# Designing a minibinder for a peptidase A2 domain-containing protein

The target is a peptidase A2 domain-containing protein from Nitrososphaerota.

Target sequence: MTIEGRLISGWLPFIYAKFICDQLQVNRDILLVVDTGTTITTINEFDARQMKIDYSKLTKNQDSLGIGGSAQSYLAESCHLYFGEGIESVDVKPVKFLRQINVEKPDQERYPSLLGMDVLRNYKISFAESKVILEKSVLE

Starting binder: MSEEEKAFDDAVWLLRFAMEKQGIDDEEFYEEAKKNLRELLDYLIEKGKSLREIVIELVLAATEFVDFYKDENQ

Here is the predicted structure of the unmutated complex.
């Protein structure tokens, strides 16, 4: 089973996926950066705003004592990612949602959401020309 | 081709790809969104943004345009 994404500008691997989280009444396509440096799949504020997330329905992540400490994280219990036309589906539990601590909008760089090692660890990741390819592990 | 033009081409490709995945077949929207991506590129260059920032902002804008279209046409 193969998931195919794009290597944009030669260095930025993206996968387009449908993200469903019934807890939040979200059913939306999102573009995810493949990020082996991230443990938990994370919806950045850009996408969370487009999803119109009601953070009062989420659990503030009290166990997140990261060195940065500049953004508040929240957790959704169970969400789903569908790749391709639903050929591959993955349960993601939990999903982290980021919210900026400062509510004023600074003139600063935005960033896409991240597909983390919680999902990626089950795949072989390879790059071919302008593509990123995730192949299901044969260990099962 | 400049790195900035490559970034623009990639964002345009993503715009069309996202449109196709969401079943959007609207050439007028596609041309308008492409024009807006060009204007955004010109603005980012004028502001002295790095290539990394330009790539990211164009990619996000392309997805945002498709989302707005879908929200208005549901």
């Amino acid at each position: 089973m193969t998931i195919e994404g794009r290597l944009i500008s030669g260095w930025l691997p993206f996968i387009y996926a449908k993200f469903i989280c019934d807890q939040l009444q979200v059913n939306r396509d999102i573009l995810l950066v493949v990020d082996t440096g991230t443990t938990i799949t994370t919806i950045n504020e850009f996408d969370a705003r487009q999803m119109k997330i009601d953070y009062s329905k989420l659990t503030k992540n009290q166990d997140s004592l990261g060195i940065g400490g500049s953004a508040q994280s929240y957790l959704a219990e169970s969400c789903h990612l569908y790749f391709g036309e639903g050929i591959e589906s993955v349960d993601v539990k939990p999903v982290k949602f980021l919210r900026q601590i400062n509510v004023e909008k600074p003139d600063q760089e935005r960033y896409p959401s991240l597909l983390g090692m919680d999902v990626l660890r089950n795949y072989k990741i390879s790059f071919a020309e302008s593509k990123v390819i995730l192949e299901k592990s044969v260990l099962e | 081709m400049s790195e900035e033009e490559k970034a623009f081409d990639d964002a345009v490709w993503l715009l069309r790809f996202a449109m196709e995945k969401q079943g959007i077949d609207d050439e007028e929207f596609y041309e308008e969104a492409k024009k807006n991506l060009r204007e955004l590129l010109d603005y980012l260059i004028e502001k002295g943004k790095s290539l990394r920032e330009i790539v990211i902002e164009l990619v996000l804008a392309a997805t945002e345009f498709v989302d707005f279209y879908k929200d208005e046409n549901q």

Every structure and outcome here is computed rather than measured.

## Round 1

Problem: Binder L60 rests against target F46, R110, Y111 and P112, while binder D67 salt-bridges target R28. What follows from L to V at position 60 and D to H at position 67?

Solution: The pair is computed to be unfavorable. Valine reaches only P112 and histidine loses the bridge; either loss could be responsible. The starting design remains the incumbent, the running best that only an improvement replaces.

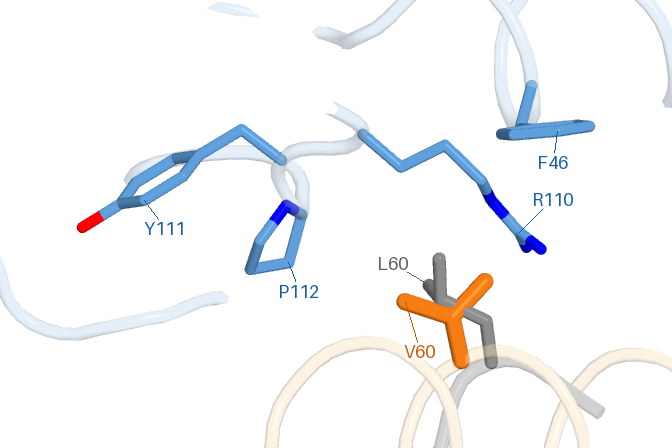
L to V at position 60 (old side chain gray, new orange), with target F46, R110, Y111 and P112 in blue. Each close-up shows one of several predicted models, with close polar atoms joined by dashes; only those that persist from model to model count as bonds in the text.

## Round 2

Problem: In helix 1, binder A18 touches target Y16. How does A to L at position 18 fare?

Solution: It is expected to help and is carried forward. Leucine also meets Y16, probably covering more of the ring with its larger nonpolar surface.

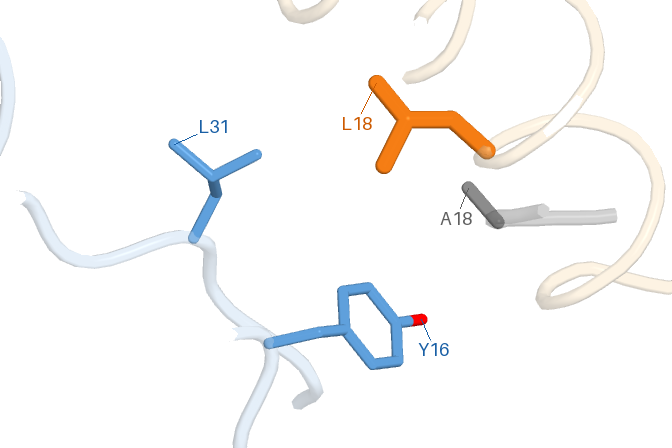
A to L at position 18, with target Y16 and L31.

## Round 3

Problem: Binder F17 leans on target Y16, and binder E53 sits near the similarly negative target E109. What about F to V at position 17 with E to N at position 53?

Solution: This design is far less likely to bind, by the model. Asparagine meets E109 without repulsion, but valine makes no lasting contact, suggesting the missing ring is costly.

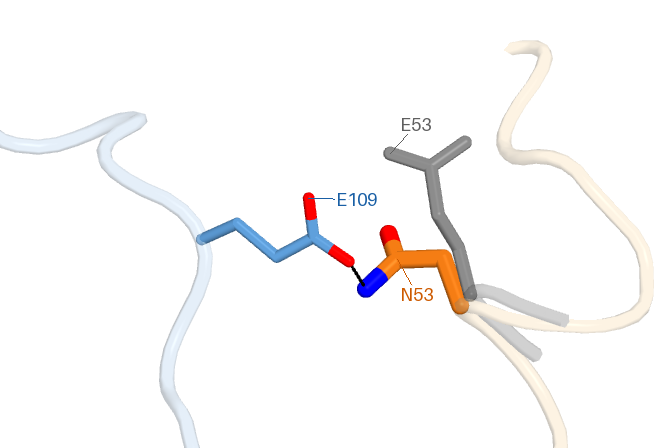
E to N at position 53, with target E109.

## Round 4

Problem: Binder E53 still faces target E109. Binder D67 bridges target R28 and touches F46, but lies near the target's acidic D47. What do E to R at position 53 and D to S at position 67 bring?

Solution: Together they are computed to be favorable, and both join the incumbent. Arginine salt-bridges E109 and hydrogen-bonds to the target R110 backbone, while serine hydrogen-bonds to target R28 and Q50. Relieving repulsion at either site plausibly contributes.

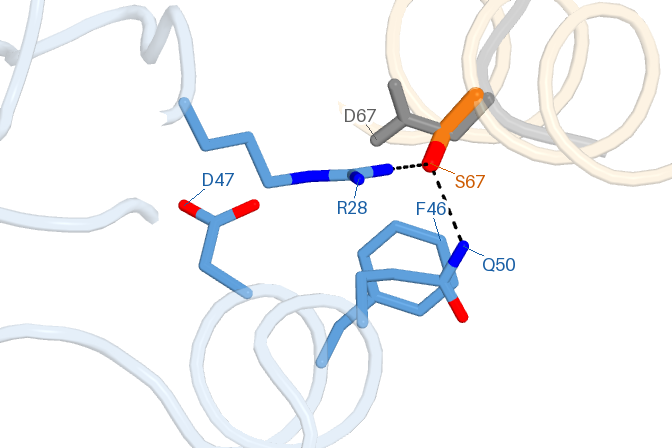
D to S at position 67, with target R28, F46, D47 and Q50.

## Round 5

Problem: Binder W13 covers target R6, I8 and F14; binder F17 covers target F14 and Y16. What happens with W to E at position 13 and F to M at position 17?

Solution: The mutations are expected to hurt. Glutamate salt-bridges R6 but leaves I8 and F14, and methionine only grazes the target. A charge pair apparently cannot replace broad aromatic packing.

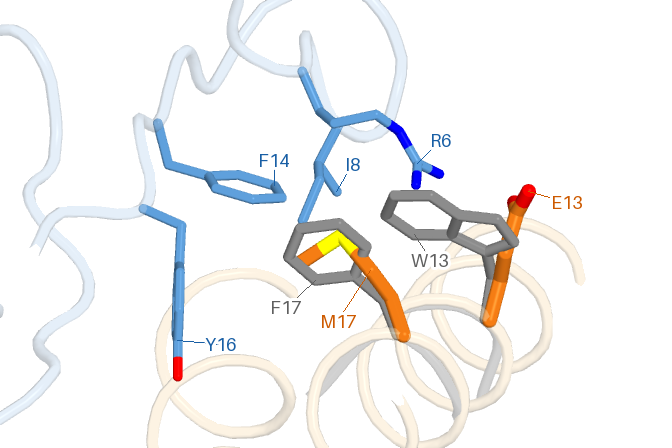
W to E at position 13 and F to M at position 17, with target R6, I8, F14 and Y16.

## Round 6

Problem: Binder L14 nestles against target F14 and L31, and binder V55 against target S9 and W11. How about L to Y at position 14 with V to Q at position 55?

Solution: The result is computed to be strongly unfavorable. Tyrosine adds target I8 and glutamine hydrogen-bonds to W11, though binder W13 loses target F14. These contacts hardly explain the drop; burying larger, polar groups may be costly.

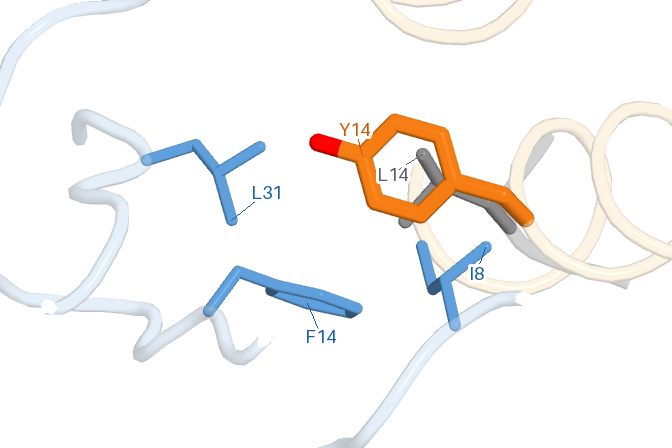
L to Y at position 14, with target I8, F14 and L31.

## Round 7

Problem: Binder D71 bridges target R28 and hydrogen-bonds to target Q50, while binder Q74 has no regular partner. Do D to A at position 71 and Q to N at position 74 matter?

Solution: Predicted binding is about the same, so the incumbent stays. Neither new residue holds a contact, suggesting that the aspartate's bonds are dispensable.

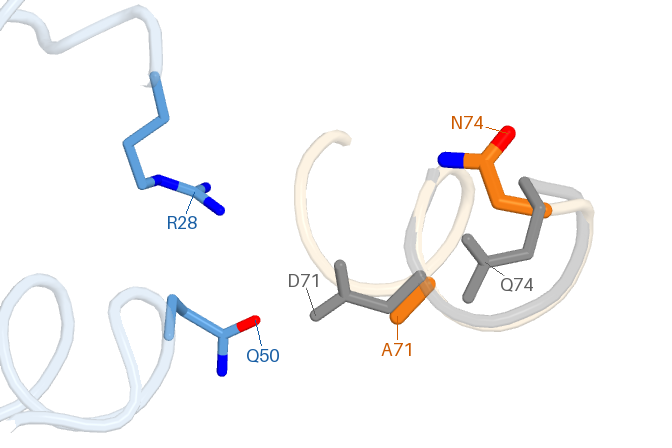
D to A at position 71 and Q to N at position 74, with target R28 and Q50.

## Round 8

Problem: Binder W13 spans target R6, I8 and F14, and binder V59 brushes target I8 and L12. What comes of W to K at position 13 plus V to I at position 59?

Solution: By the model, the design is less likely to bind. Isoleucine settles against I8 and L12, but lysine only skims the positive R6. Losing tryptophan's ring probably outweighs any added packing.

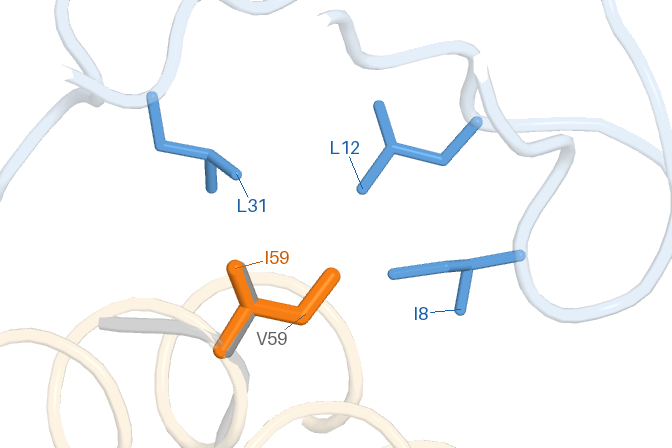
V to I at position 59, with target I8, L12 and L31.

## Round 9

Problem: Binder L18 contacts target Y16, and binder L60 contacts target R110, Y111 and P112. What about L to A at position 18 and L to T at position 60?

Solution: This is expected to hurt. Alanine loses Y16, as does binder F17, and threonine keeps only R110. Thinner hydrophobic packing is the likely cause.

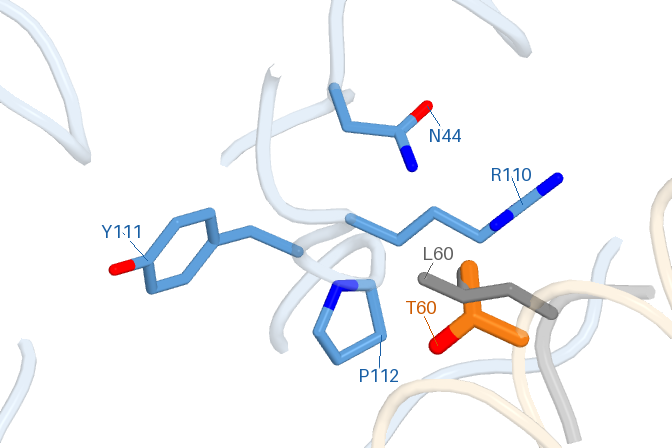
L to T at position 60, with target R110, Y111 and P112.

## Round 10

Problem: Binder A7 grazes target S9, while binder D71 pairs with target R28 and Q50. How do A to V at position 7 and D to R at position 71 compare?

Solution: They are computed to be roughly neutral and are not kept. Valine still grazes S9, and arginine bonds only to Q50. Even charge reversal seems tolerable here.

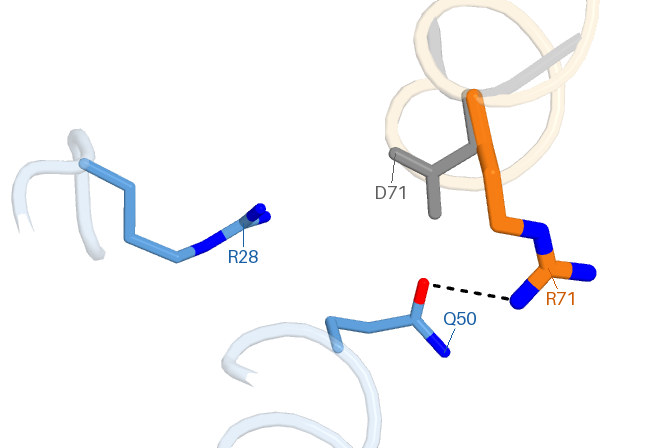
D to R at position 71, with target R28 and Q50.

## Round 11

Problem: In helix 2, binder K34 has no consistent target contact. What does K to R at position 34 do?

Solution: Little change is expected, and the incumbent stands. Arginine preserves the charge and likewise finds no partner.

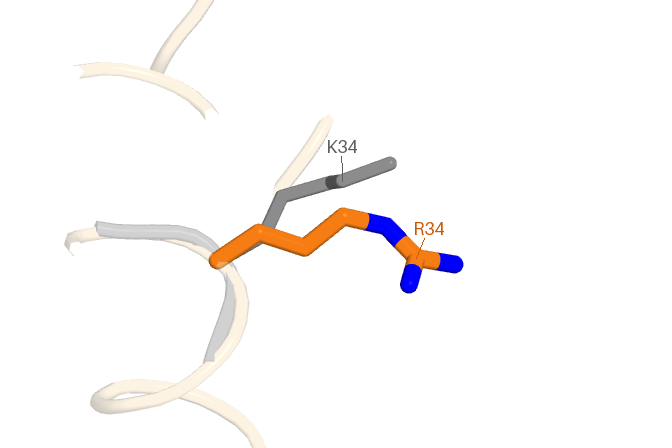
K to R at position 34, with no target residue near enough to draw.

## Round 12

Problem: Binder F17 lies against target F14 and Y16; binder S67 hydrogen-bonds to target R28 and Q50 and touches target F46. What follows F to I at position 17 with S to L at position 67?

Solution: The pair is expected to hurt badly. Isoleucine loses contact, leucine meets only Q50, and binder W13 slips off target I8 and F14. As in round 3, a branched side chain seems a poor substitute for the ring, though leucine may share the blame.

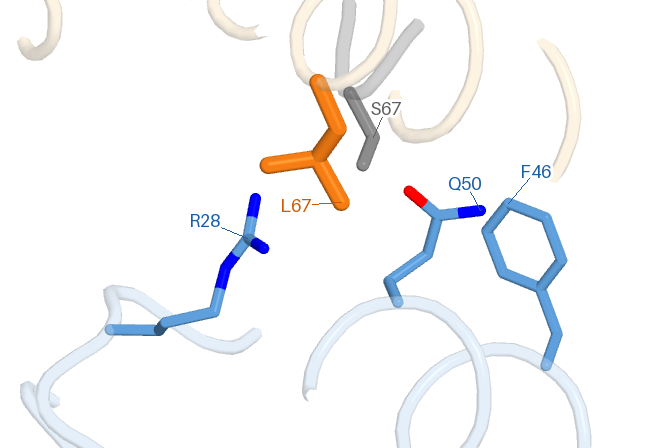
S to L at position 67, with target R28, F46 and Q50.

## Round 13

Problem: Binder L60 sits on target R110, Y111 and P112, and binder T63 on target L31. What about L to V at position 60 with T to N at position 63?

Solution: This design is more likely to bind, by the model, and becomes the incumbent. Valine retains leucine's partners, while asparagine keeps L31 and hydrogen-bonds to target D47, perhaps offsetting the hydrogen bonds binder S67 loses. The contrast with round 1 suggests that valine's fit depends on its neighbors.

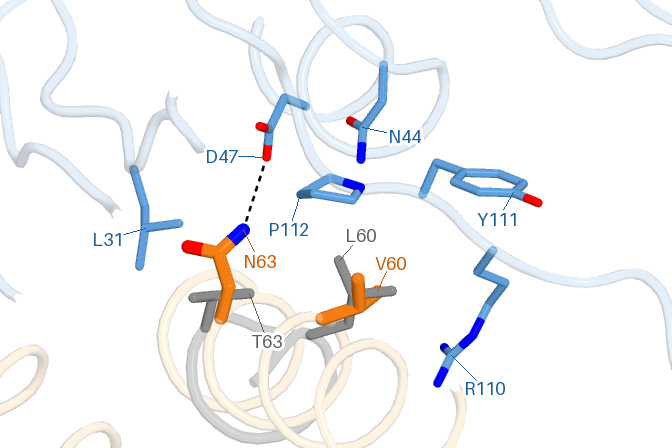
L to V at position 60 and T to N at position 63, with target L31, D47, R110, Y111 and P112.

## Round 14

Problem: Binder D10 hydrogen-bonds to the side chain and backbone of target S9, and binder S67 touches target F46. How do D to N at position 10 and S to A at position 67 fare?

Solution: They are computed to be unfavorable. Alanine keeps F46, but asparagine drops the backbone bond, possibly because an amide is a weaker acceptor than a carboxylate.

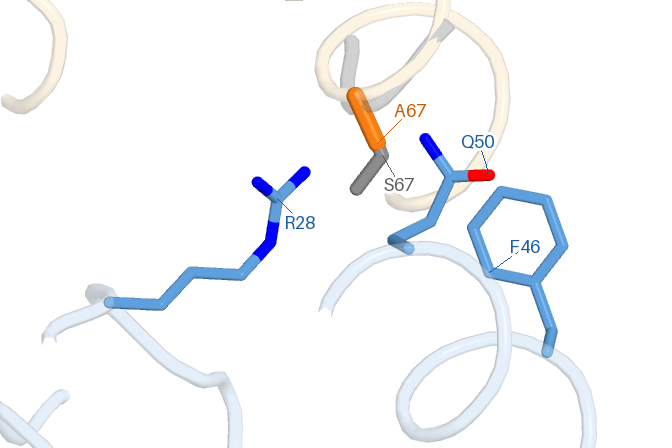
S to A at position 67, with target R28, F46 and Q50.

## Round 15

Problem: Binder E57 salt-bridges target R110 and bonds to its backbone; binder V60 meets target R110, Y111 and P112. What happens with E to N at position 57 and V to E at position 60?

Solution: Binding becomes less likely, by the model. Asparagine keeps only the backbone bond, and glutamate retains valine's partners without forming a bridge. The lost charge pair or a partly buried acid could explain it.

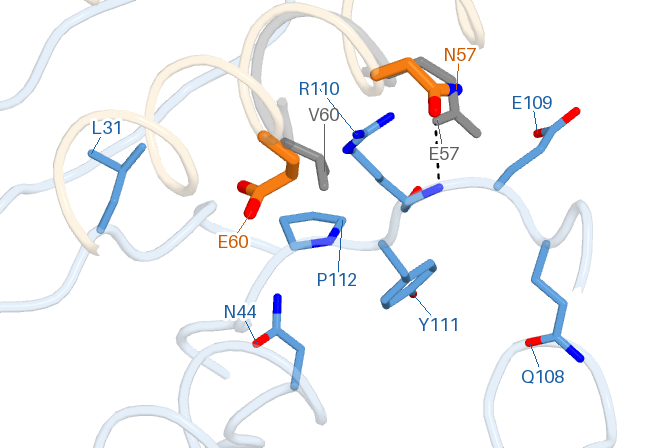
E to N at position 57 and V to E at position 60, with target R110, Y111 and P112.

## Round 16

Problem: Binder A7 skims target S9, while binder N63 touches target L31 and bonds to target D47. What do A to E at position 7 and N to R at position 63 yield?

Solution: The combination is computed to be highly unfavorable. Glutamate hydrogen-bonds to S9, and arginine bridges D47 and bonds to the target D29 backbone. These gains do not explain the result, although binder R53 and V55 lose some packing, hinting that bulky arginine shifts helix 3.

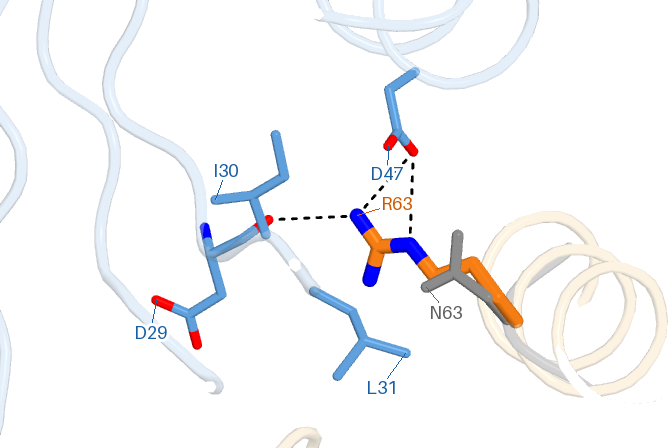
N to R at position 63, with target D29, L31 and D47.

## What this target wants

The best design comes from round 13 and is far more likely to bind than the start, by the model. Its new residues are L18, R53, V60, N63 and S67.

Final binder: MSEEEKAFDDAVWLLRFLMEKQGIDDEEFYEEAKKNLRELLDYLIEKGKSLRRIVIELVVAANEFVSFYKDENQ

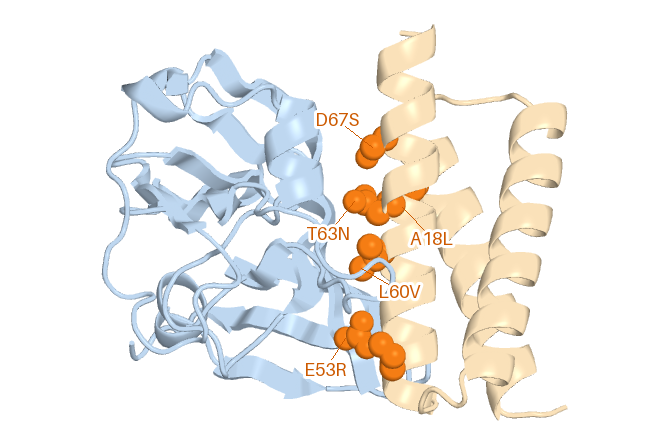
The final complex, with the target pale blue, the binder pale orange and mutated side chains as orange spheres.

On binder helix 1, the predictions favor aromatic rings at 13 and 17 and leucines at 14 and 18, covering target I8, F14, Y16 and L31. They also favor aspartate at 10, facing target S9.

On helix 3, they favor compact nonpolar residues at 55, 59 and 60, against target W11, L12, Y111 and P112. The preferred charges are complementary: arginine at 53 near target E109, and glutamate at 57 beside target R110. Modest, neutral polar residues suit 63 and 67, near target D47, while 34, 71 and 74 appear tolerant.

The predictions discourage removing the helix 1 rings, adding polar groups to hydrophobic patches, facing acid with acid, and placing bulky residues at 63 or 67. Most mutations come in pairs, so these preferences are inferences; only the gain from leucine at 18 is isolated.